# Tuning an antibody Fv against phage T7 gp13

The target was gp13, a probable scaffold protein of Escherichia phage T7: MMTIRPTKSTDFEVFTPAHHDILEAKAAGIEPSFPDASECVTLSLYGFPLAIGGNCGDQCWFVTSDQVWRLSGKAKRKFRKLIMEYRDKMLEKYDTLWNYVWVGNTSHIRFLKTIGAVFHEEYTRDGQFQLFTITKGG

The starting design was this antibody Fv: VH: EVQLVQSGAEVKKPGESLKISCKGSGYTFTIQIDGWVRQMPGKGLEWMGIINIDDSTARYSPSFQGQVTISADKSITTAYLQWSSLKASDTAMYYCARANSDYLLAYWGQGTLVTVSS VL: DIVMTQTPLSSPVTLGQPASISCRSSQSLDDDDDYAALSWLQQRPGQPPRLLIYDAFGRASGVPDRFSGSGAGTDFTLKISRVEAEDVGVYYCMQVLEDPYTFGGGTKVEIK

Predicted complex (target, then binder):
Amino acid sequence: MMTIRPTKSTDFEVFTPAHHDILEAKAAGIEPSFPDASECVTLSLYGFPLAIGGNCGDQCWFVTSDQVWRLSGKAKRKFRKLIMEYRDKMLEKYDTLWNYVWVGNTSHIRFLKTIGAVFHEEYTRDGQFQLFTITKGG
Amino acid sequence: EVQLVQSGAEVKKPGESLKISCKGSGYTFTIQIDGWVRQMPGKGLEWMGIINIDDSTARYSPSFQGQVTISADKSITTAYLQWSSLKASDTAMYYCARANSDYLLAYWGQGTLVTVSS
Amino acid sequence: DIVMTQTPLSSPVTLGQPASISCRSSQSLDDDDDYAALSWLQQRPGQPPRLLIYDAFGRASGVPDRFSGSGAGTDFTLKISRVEAEDVGVYYCMQVLEDPYTFGGGTKVEIK
């Protein structure tokens, strides 16, 4: 039912990012865009995308759908489990996963902490983006 | 409680168009994904396709691709099943069903009987 | 497409006795959560279908505990421990692993 699969280009056509992910793009001064579908994975429910993400080497990223808040508690736990499985797969290749997250994206920051992210307050970009890292075993 | 109310029975002639509806009501915090299921007289169930009401994205069983159109109106939480040109072989009961985040086809409408005859 | 095969086609049963319905898929329905993506539906005469069992063994809300599902891989069973008059109808298995989702042909349970 809920799975991570290779992204299809049609996923981009129907995907509505959560409001905070839209605000994050505005804070960065960029137009939101996805890489080529061949570089992405999609977390789907009944084939419909709930999140799109990927890696540029050890730099990881995910954007969530505005529908994720409608998931039941059971479904939210499965969503997190699938993300953690993807995280673990990437940690087999890289010692540390990292990215910057907009400080106003509080829902993403909260989620990242539940999957083992450590936030490094001394490393900010433009005063608005916070570095996080995820390591195997902490 | 989620409730699905379908439009009433239809009697049509071959070649006519038809659009039937399935309106959802009840608890609004669920995922709004509806499926359509055909049951021909005296026969079993056939999956026709599925739609995400929130983005109007539809996917079809290969047997029904190009034969019907599945659409939605998010503002009234309604899914639609539509034929541009009915055939006598389209005579059947048509059910809508709604998924929740845990199981597909968790809630069912009462069905719409479509009769196509000369 | 995943083909679903149900047996028997008809299951006449004496009131109070058990009934057993078999469903076989053309490929494994197991997913990563140790659950199988298989549902069982009940359709009473003149009524729409209703969900009985999800994930091969989970009972849907309001379903009596005389209904139980079991199986894994390609072979699944629905059991009714003691058939009651209201259990008359047609039972369908359905795979929900991958699109297009598909139904078994149905099994009619009737009182003999």
């Amino acid at each position: 039912m809920m799975t991570i699969r290779p992204t299809k280009s049609t996923d981009f056509e129907v995907f509505t990012p959560a409001h905070h992910d839209i605000l994050e793009a505005k804070a960065a001064g960029i137009e939101p865009s996805f890489p080529d579908a061949s570089e992405c994975v999609t977390l789907s429910l009944y084939g419909f995308p709930l999140a799109i993400g990927g890696n540029c080497g050890d730099q990881c990223w995910f954007v969530t759908s505005d529908q994720v808040w409608r998931l039941s508690g059971k479904a939210k736990r499965k969503f997190r489990k699938l993300i953690m499985e993807y995280r673990d797969k990437m940690l087999e290749k890289y010692d540390t996963l990292w990215n910057y997250v907009w400080v106003g994206n509080t829902s993403h920051i909260r989620f990242l902490k539940t999957i083992g992210a450590v936030f490094h307050e001394e490393y900010t970009r433009d005063g608005q983006f916070q570095l996080f890292t995820i390591t195997k075993g902490g | 409680e989620v409730q699905l109310v379908q439009s009433g029975a239809e009697v049509k002639k071959p070649g006519e168009s038809l659009k039937i509806s399935c309106k959802g009501s009840g608890y609004t915090f669920t995922i709004q994904i509806d499926g359509w299921v055909r049951q021909m007289p005296g026969k079993g169930l056939e999956w026709m396709g599925i739609i995400n009401i929130d983005d109007s994205t539809a996917r079809y069983s290969p047997s029904f691709q190009g034969q019907v159109t599945i659409s939605a109106d998010k503002s009234i939480t309604t899914a639609y099943l539509q034929w541009s040109s009915l055939k006598a072989s389209d005579t059947a009961m048509y059910y809508c069903a709604r998924a929740n985040s845990d199981y597909l086809l968790a809630y069912w409408g009462q069905g719409t009987l479509v009769t196509v005859s000369s | 497409d995943i083909v679903m095969t149900q047996t028997p086609l008809s299951s006449p049963v004496t009131l109070g006795q058990p009934a057993s319905i078999s469903c076989r898929s053309s490929q494994s329905l197991d997913d990563d959560d140790d659950y199988a993506a298989l549902s069982w539906l009940q359709q009473r005469p003149g009524q729409p279908p209703r969900l009985l069992i999800y994930d091969a063994f989970g009972r849907a809300s309001g379903v009596p505990d005389r209904f139980s599902g079991s199986g894994a891989g390609t072979d699944f069973t629905l059991k009714i421990s003691r058939v009651e008059a209201e259990d008359v109808g047609v039972y369908y298995c359905m795979q929900v692993l991958e699109d297009p989702y598909t139904f078994g042909g149905g099994t009619k349970v009737e009182i003999k």

All structures and changes in binding here came from computation, not measurement. Residues are numbered sequentially along each chain, without an antibody numbering scheme.

At the start, heavy-chain CDR-H3 lay against target Y46, L71, S72 and K74. CDR-H2 covered target F48, while CDR-H1 rested on the helix bearing target W69 and R70. Light-chain aspartates formed salt bridges with target K74, K78 and K81.

## Round 1: heavy-chain Y103A

The replacement Y103A removed the ring from a CDR-H3 residue whose backbone hydrogen-bonded to target Y46. Predicted binding moved downward relative to the starting design, which remained the current lead.

The variant could not be placed reliably on the target. Since alanine keeps the same backbone groups, the ring may have supported the loop's shape.

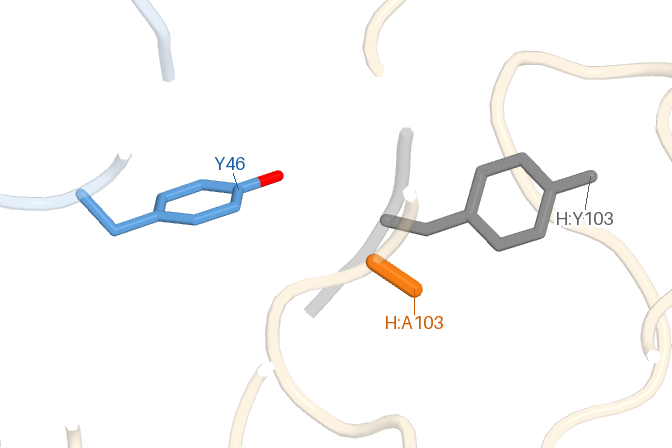
Heavy-chain Y103A is shown beside target Y46, with the old side chain gray, the new one orange and the target blue. Here and below, any dashes link polar atoms that lie close in one sampled model; the description keeps to bonds found in a majority of the models.

## Round 2: heavy-chain S101R

Heavy-chain S101, replaced here by arginine, sat against target L71 and hydrogen-bonded to the backbone and side chain of S72. The computed effect on binding was strongly unfavorable, and the replacement was dropped.

No dependable binding orientation emerged. Arginine was probably too long for a site where a small hydroxyl reached the target's main chain.

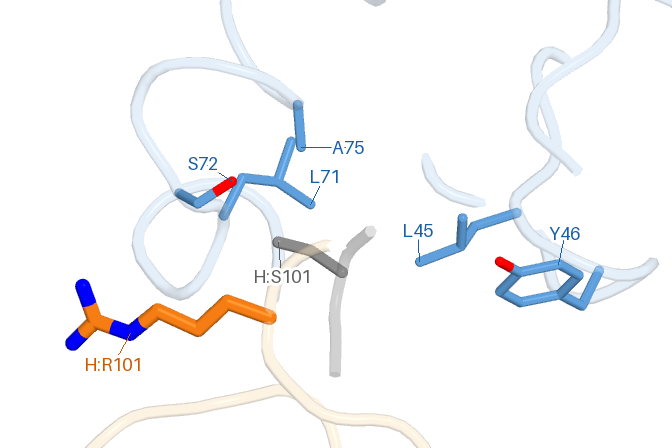
Heavy-chain S101R is shown with target L45, Y46, L71, S72 and A75.

## Round 3: heavy-chain S101M + light-chain Y101V

This round put methionine in place of the same serine, and valine in place of light-chain Y101, which grazed target Y46 and G47. Relative to the current lead, the pair made a far poorer predicted binder and was discarded.

The placement was again uncertain. Methionine is uncharged, so bulk or lost hydrogen bonds could explain both serine results, although the light-chain replacement may have contributed.

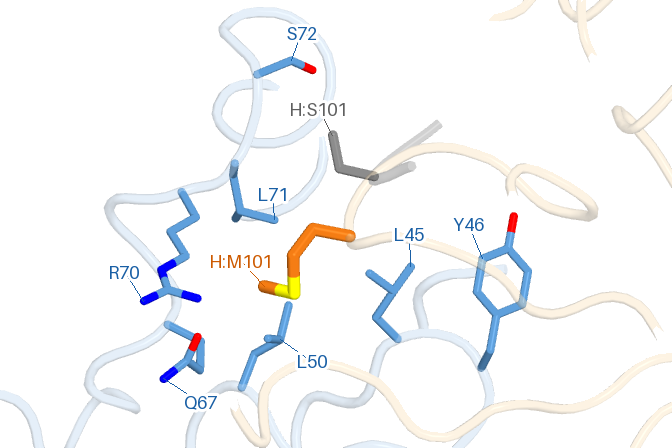
Heavy-chain S101M is shown among target residues including Y46, L71 and S72.

## Round 4: heavy-chain F29W + D102V + light-chain D33W

Before these replacements, heavy-chain F29 leaned on target W69, and heavy-chain D102 hydrogen-bonded to target S72 and touched K74. Light-chain D33 formed salt bridges with target K78 and K81. Modelled binding fell sharply, so the current lead stayed.

Without a trustworthy pose, the loss could not be traced to any one replacement.

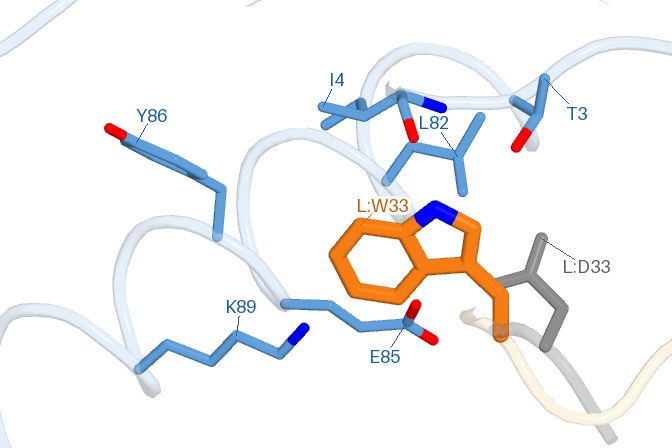
Light-chain D33W is shown near target L82, E85, Y86 and K89, with the old binder laid onto the new pose.

## Round 5: light-chain D33S

D33S alone removed the charge that paired with target K78 and K81. Its predicted effect on binding was about neutral, and it was not kept.

Serine still touched target K78, while light-chain D32 gained a backbone hydrogen bond to target K81. The salt bridges apparently added little net benefit, as is common where water competes for the charges.

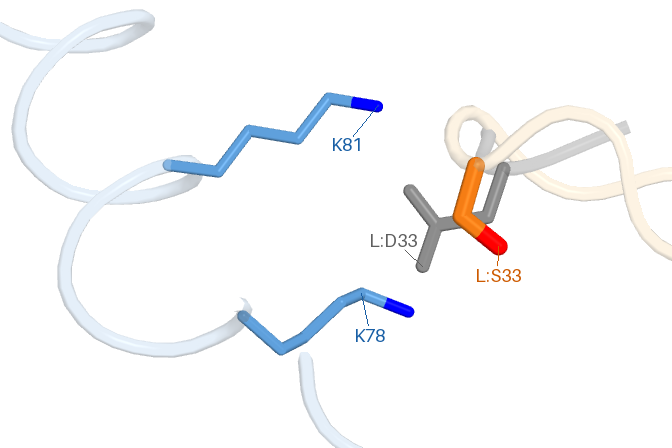
Light-chain D33S is shown with target K78 and K81.

## Round 6: heavy-chain F29R + D55Y + light-chain D33T

These replacements revisited the contacts with target W69, K78 and K81, and also changed heavy-chain D55, which only brushed target V14 and Q67. Together they made a better predicted binder, which became the current lead.

Heavy-chain Y55 spread across target V14, F48, P49 and Q67, hydrogen-bonding to S65 and the P49 backbone. Heavy-chain R29 stayed against target W69 and bonded to its backbone, while light-chain positions 31 and 33 lost their salt bridges. A tyrosine filling a partly polar, partly greasy patch was the likeliest explanation, but it was not tested alone.

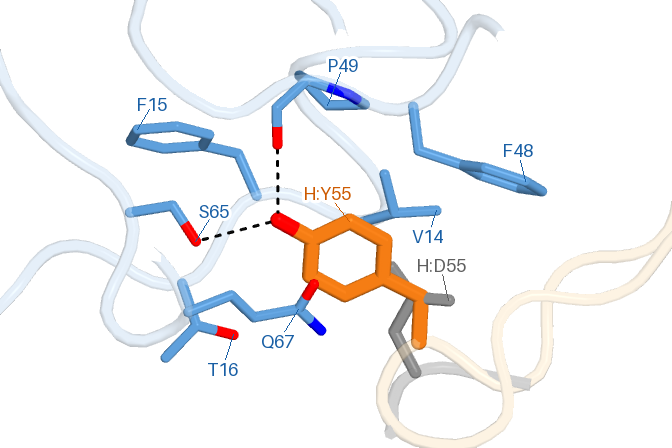
Heavy-chain D55Y is shown with target residues including V14, F48, P49, S65 and Q67.

## Round 7: heavy-chain R29W + D102W + light-chain D31W

Tryptophan replaced heavy-chain R29 at target W69, heavy-chain D102 at target S72 and K74, and light-chain D31, now against target M1. Computed binding moved neither clearly up nor down, leaving the current lead in place.

Heavy-chain W29 still met target W69, and heavy-chain W102 lay along target K74, A75 and K78. Light-chain W31 covered target M1 to T3 and K78. Lost contacts at target R70 and S72 may have offset the added surface.

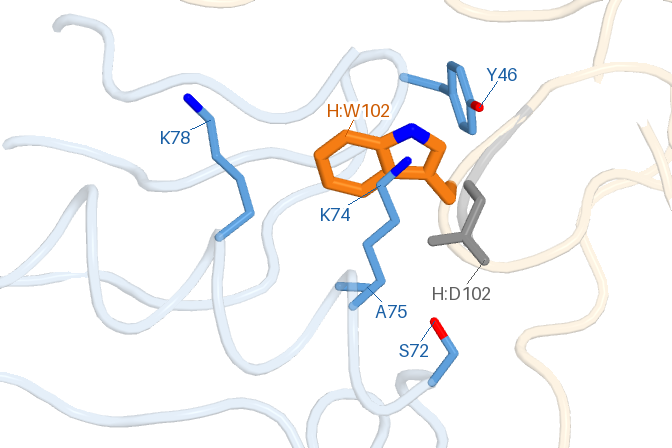
Heavy-chain D102W is shown with target Y46, S72, K74, A75 and K78.

## Round 8: heavy-chain Y27W + R29I + light-chain D31M

Of the residues replaced, heavy-chain Y27 had no consistent partner, heavy-chain R29 engaged target W69, and light-chain D31 touched target M1. The predicted effect was essentially neutral, and nothing was carried forward.

Neither new heavy-chain residue held onto the target, and light-chain M31 simply kept the existing contact. Heavy-chain T30 found new bonds to the target R70 and L71 backbone, perhaps compensating.

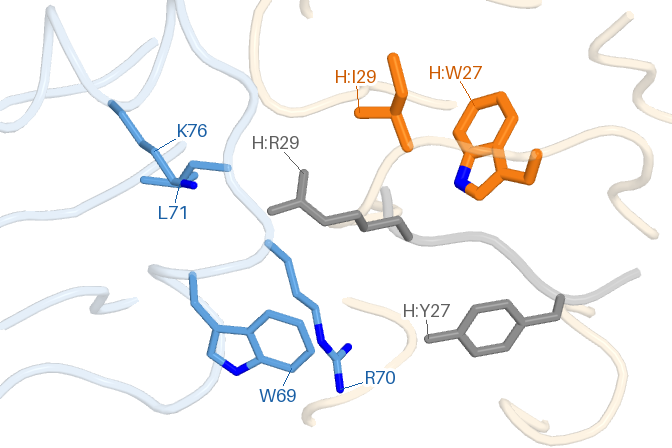
Heavy-chain Y27W + R29I is shown with target W69, R70, L71 and K76.

## Round 9: light-chain V96D + D99E

Both replacements lay in CDR-L3, where V96 skimmed target M1 and D99 made no lasting contact. The pair yielded a better predicted binder than the current lead and took its place.

Light-chain D96 only grazed target M1 and Y46, and light-chain E99 just reached target Y46. Such faint contacts did not explain the gain.

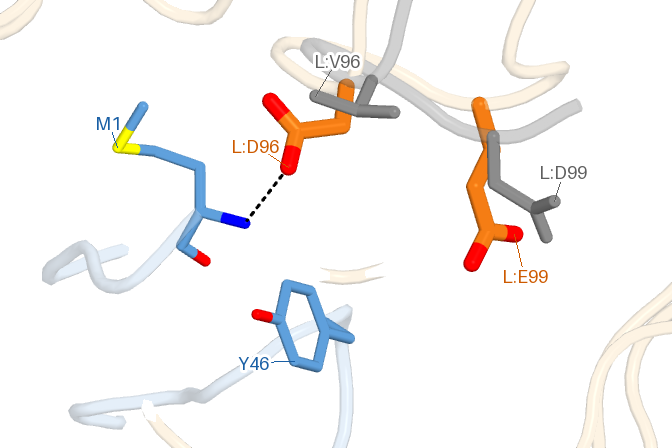
Light-chain V96D + D99E is shown with target M1 and Y46.

## Round 10: heavy-chain I31M + Y55G + R59T

In the current lead, heavy-chain I31 touched target R70, and heavy-chain Y55 engaged target V14, T16 and S65 to Q67. Heavy-chain R59 lay over target G47 and F48, bonding to the Y46 backbone. Modelled binding went down after their replacement, and the variant was set aside.

Heavy-chain M31 reached further, to target L45, L50 and Q67, but the glycine and threonine gave up nearly all their predecessors' contacts. The salt bridge from heavy-chain D54 to target R70 also disappeared. Those losses probably outweighed the methionine's packing.

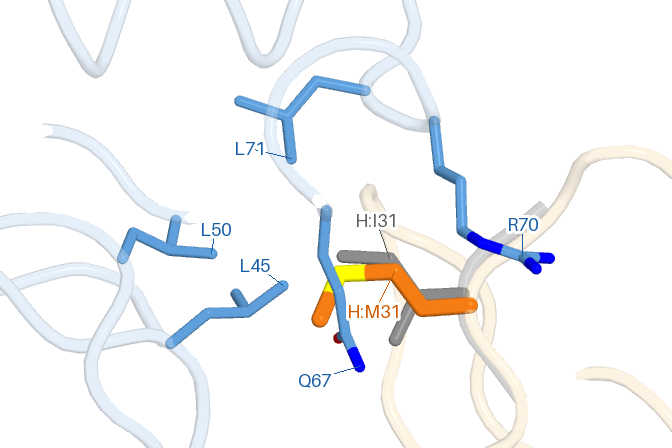
Heavy-chain I31M is shown with target L45, L50, Q67, R70 and L71.

## Round 11: light-chain A37V + Y101L

These replacements changed light-chain A37, at the fringe of target M1, and light-chain Y101, at the fringe of target Y46 and G47. The computed effect on binding was unfavorable, so neither was kept.

Neither new side chain stayed in contact, and heavy-chain Y55 lost its hold on target T16 and D66. Both variants lacking light-chain Y101 had now fared worse, suggesting a supporting role for its ring, though neither isolated it.

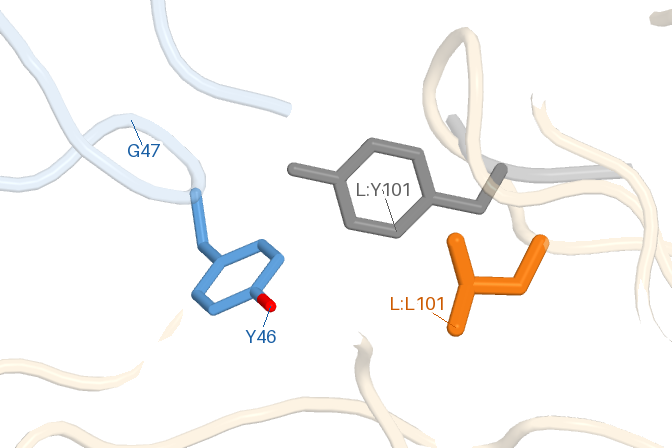
Light-chain Y101L is shown with target Y46 and G47.

## Round 12: heavy-chain T30G + I31V

This pair trimmed CDR-H1 beside target R70, which heavy-chain T30 bound through its backbone and I31 touched. The result was a roughly equivalent predicted binder, and the current lead stood.

Glycine preserved a backbone bond to target R70, and valine shifted to target Q67. A main-chain bond needs no particular side chain, which may explain the tolerance.

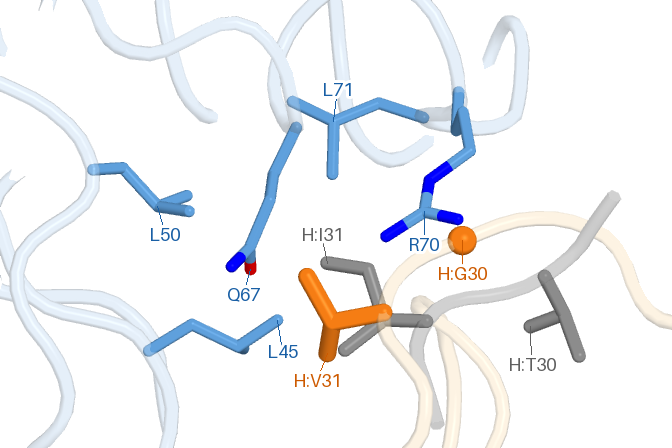
Heavy-chain T30G + I31V is shown with target L45, L50, Q67, R70 and L71.

## Round 13: heavy-chain R29I + T57V + N100F

Hydrophobic residues replaced heavy-chain R29 at target W69, heavy-chain T57 at target V14, and heavy-chain N100, whose backbone bonded to target Y46. Predicted binding moved downward, and the set was dropped.

The isoleucine and valine extended their packing, but heavy-chain F100 lost contact, and heavy-chain T30 and D54 lost their bonds to target R70. Since R29I had been tolerated in round 8, a disturbed CDR-H3 was a plausible but unproven cause.

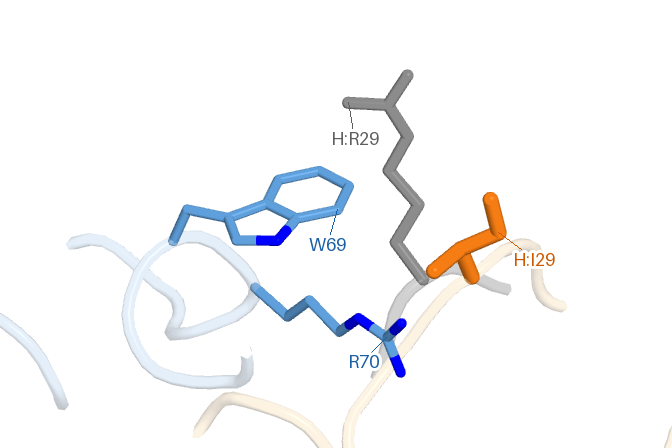
Heavy-chain R29I is shown with target W69 and R70.

## Round 14: light-chain D32S

Serine replaced light-chain D32, which made glancing contact with target E85. The predicted effect on binding was slightly favorable, and this became the current lead.

The serine hydrogen-bonded to target E85. Exchanging a carboxylate for a hydroxyl probably also eased repulsion between like charges.

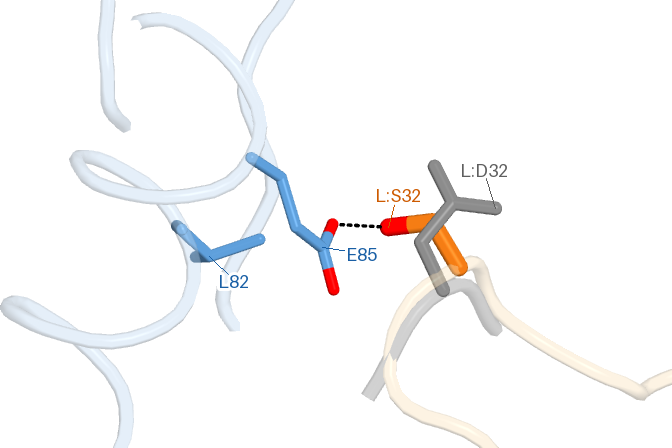
Light-chain D32S is shown with target L82 and E85.

## Round 15: heavy-chain T57S

T57S removed a methyl group from a residue resting on target V14. Relative to the current lead, it gave an about equal predicted binder and was not adopted.

Serine kept that contact, suggesting the methyl mattered little.

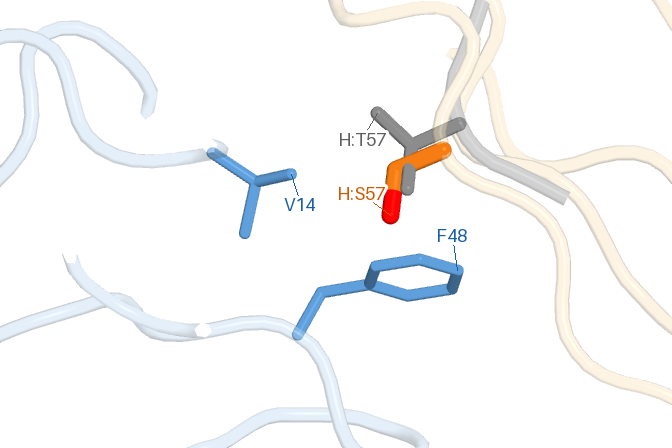
Heavy-chain T57S is shown with target V14 and F48.

## The final design

The best design came from round 14 and carried heavy-chain F29R + D55Y with light-chain D32S + D33T + V96D + D99E: VH: EVQLVQSGAEVKKPGESLKISCKGSGYTRTIQIDGWVRQMPGKGLEWMGIINIDYSTARYSPSFQGQVTISADKSITTAYLQWSSLKASDTAMYYCARANSDYLLAYWGQGTLVTVSS VL: DIVMTQTPLSSPVTLGQPASISCRSSQSLDDSTDYAALSWLQQRPGQPPRLLIYDAFGRASGVPDRFSGSGAGTDFTLKISRVEAEDVGVYYCMQDLEEPYTFGGGTKVEIK

It was predicted to bind far better than the start, with moderate confidence in the modelled interface.

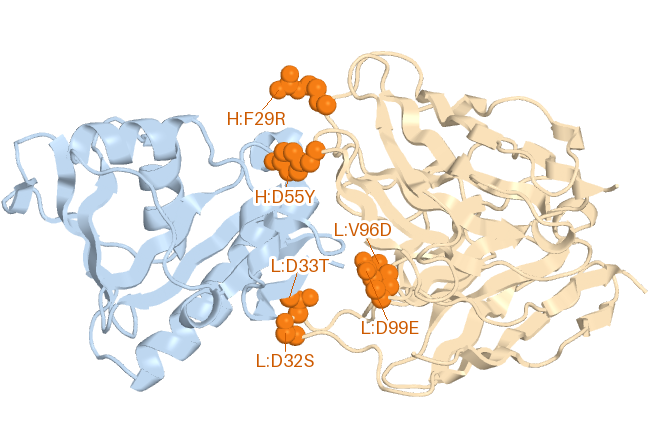
The final complex is shown with the target pale blue, the binder pale orange and side chains differing from the start as orange spheres.

## What gp13 wants from a binder

The predictions favored an intact CDR-H3 around target Y46 and S72, with a small hydroxyl side chain at heavy-chain 101 and tyrosine at 103. In the best model, heavy-chain I33, I50, N52 and R59 surrounded target F48, and heavy-chain D54 paired with target R70. A hydrogen-bonding aromatic at heavy-chain 55 appeared to suit the patch around target V14 and S65.

On the light chain, they favored a neutral hydrogen-bond donor at 32, facing target E85, and acidic residues at 96 and 99 together, with D96 ultimately bonding to the target M1 backbone. Charge at light-chain 33 seemed dispensable.

They argued against bulk at heavy-chain 101 and, less directly, against giving up heavy-chain Y55, R59 and N100 or light-chain Y101. Covering more surface with tryptophans brought no predicted gain.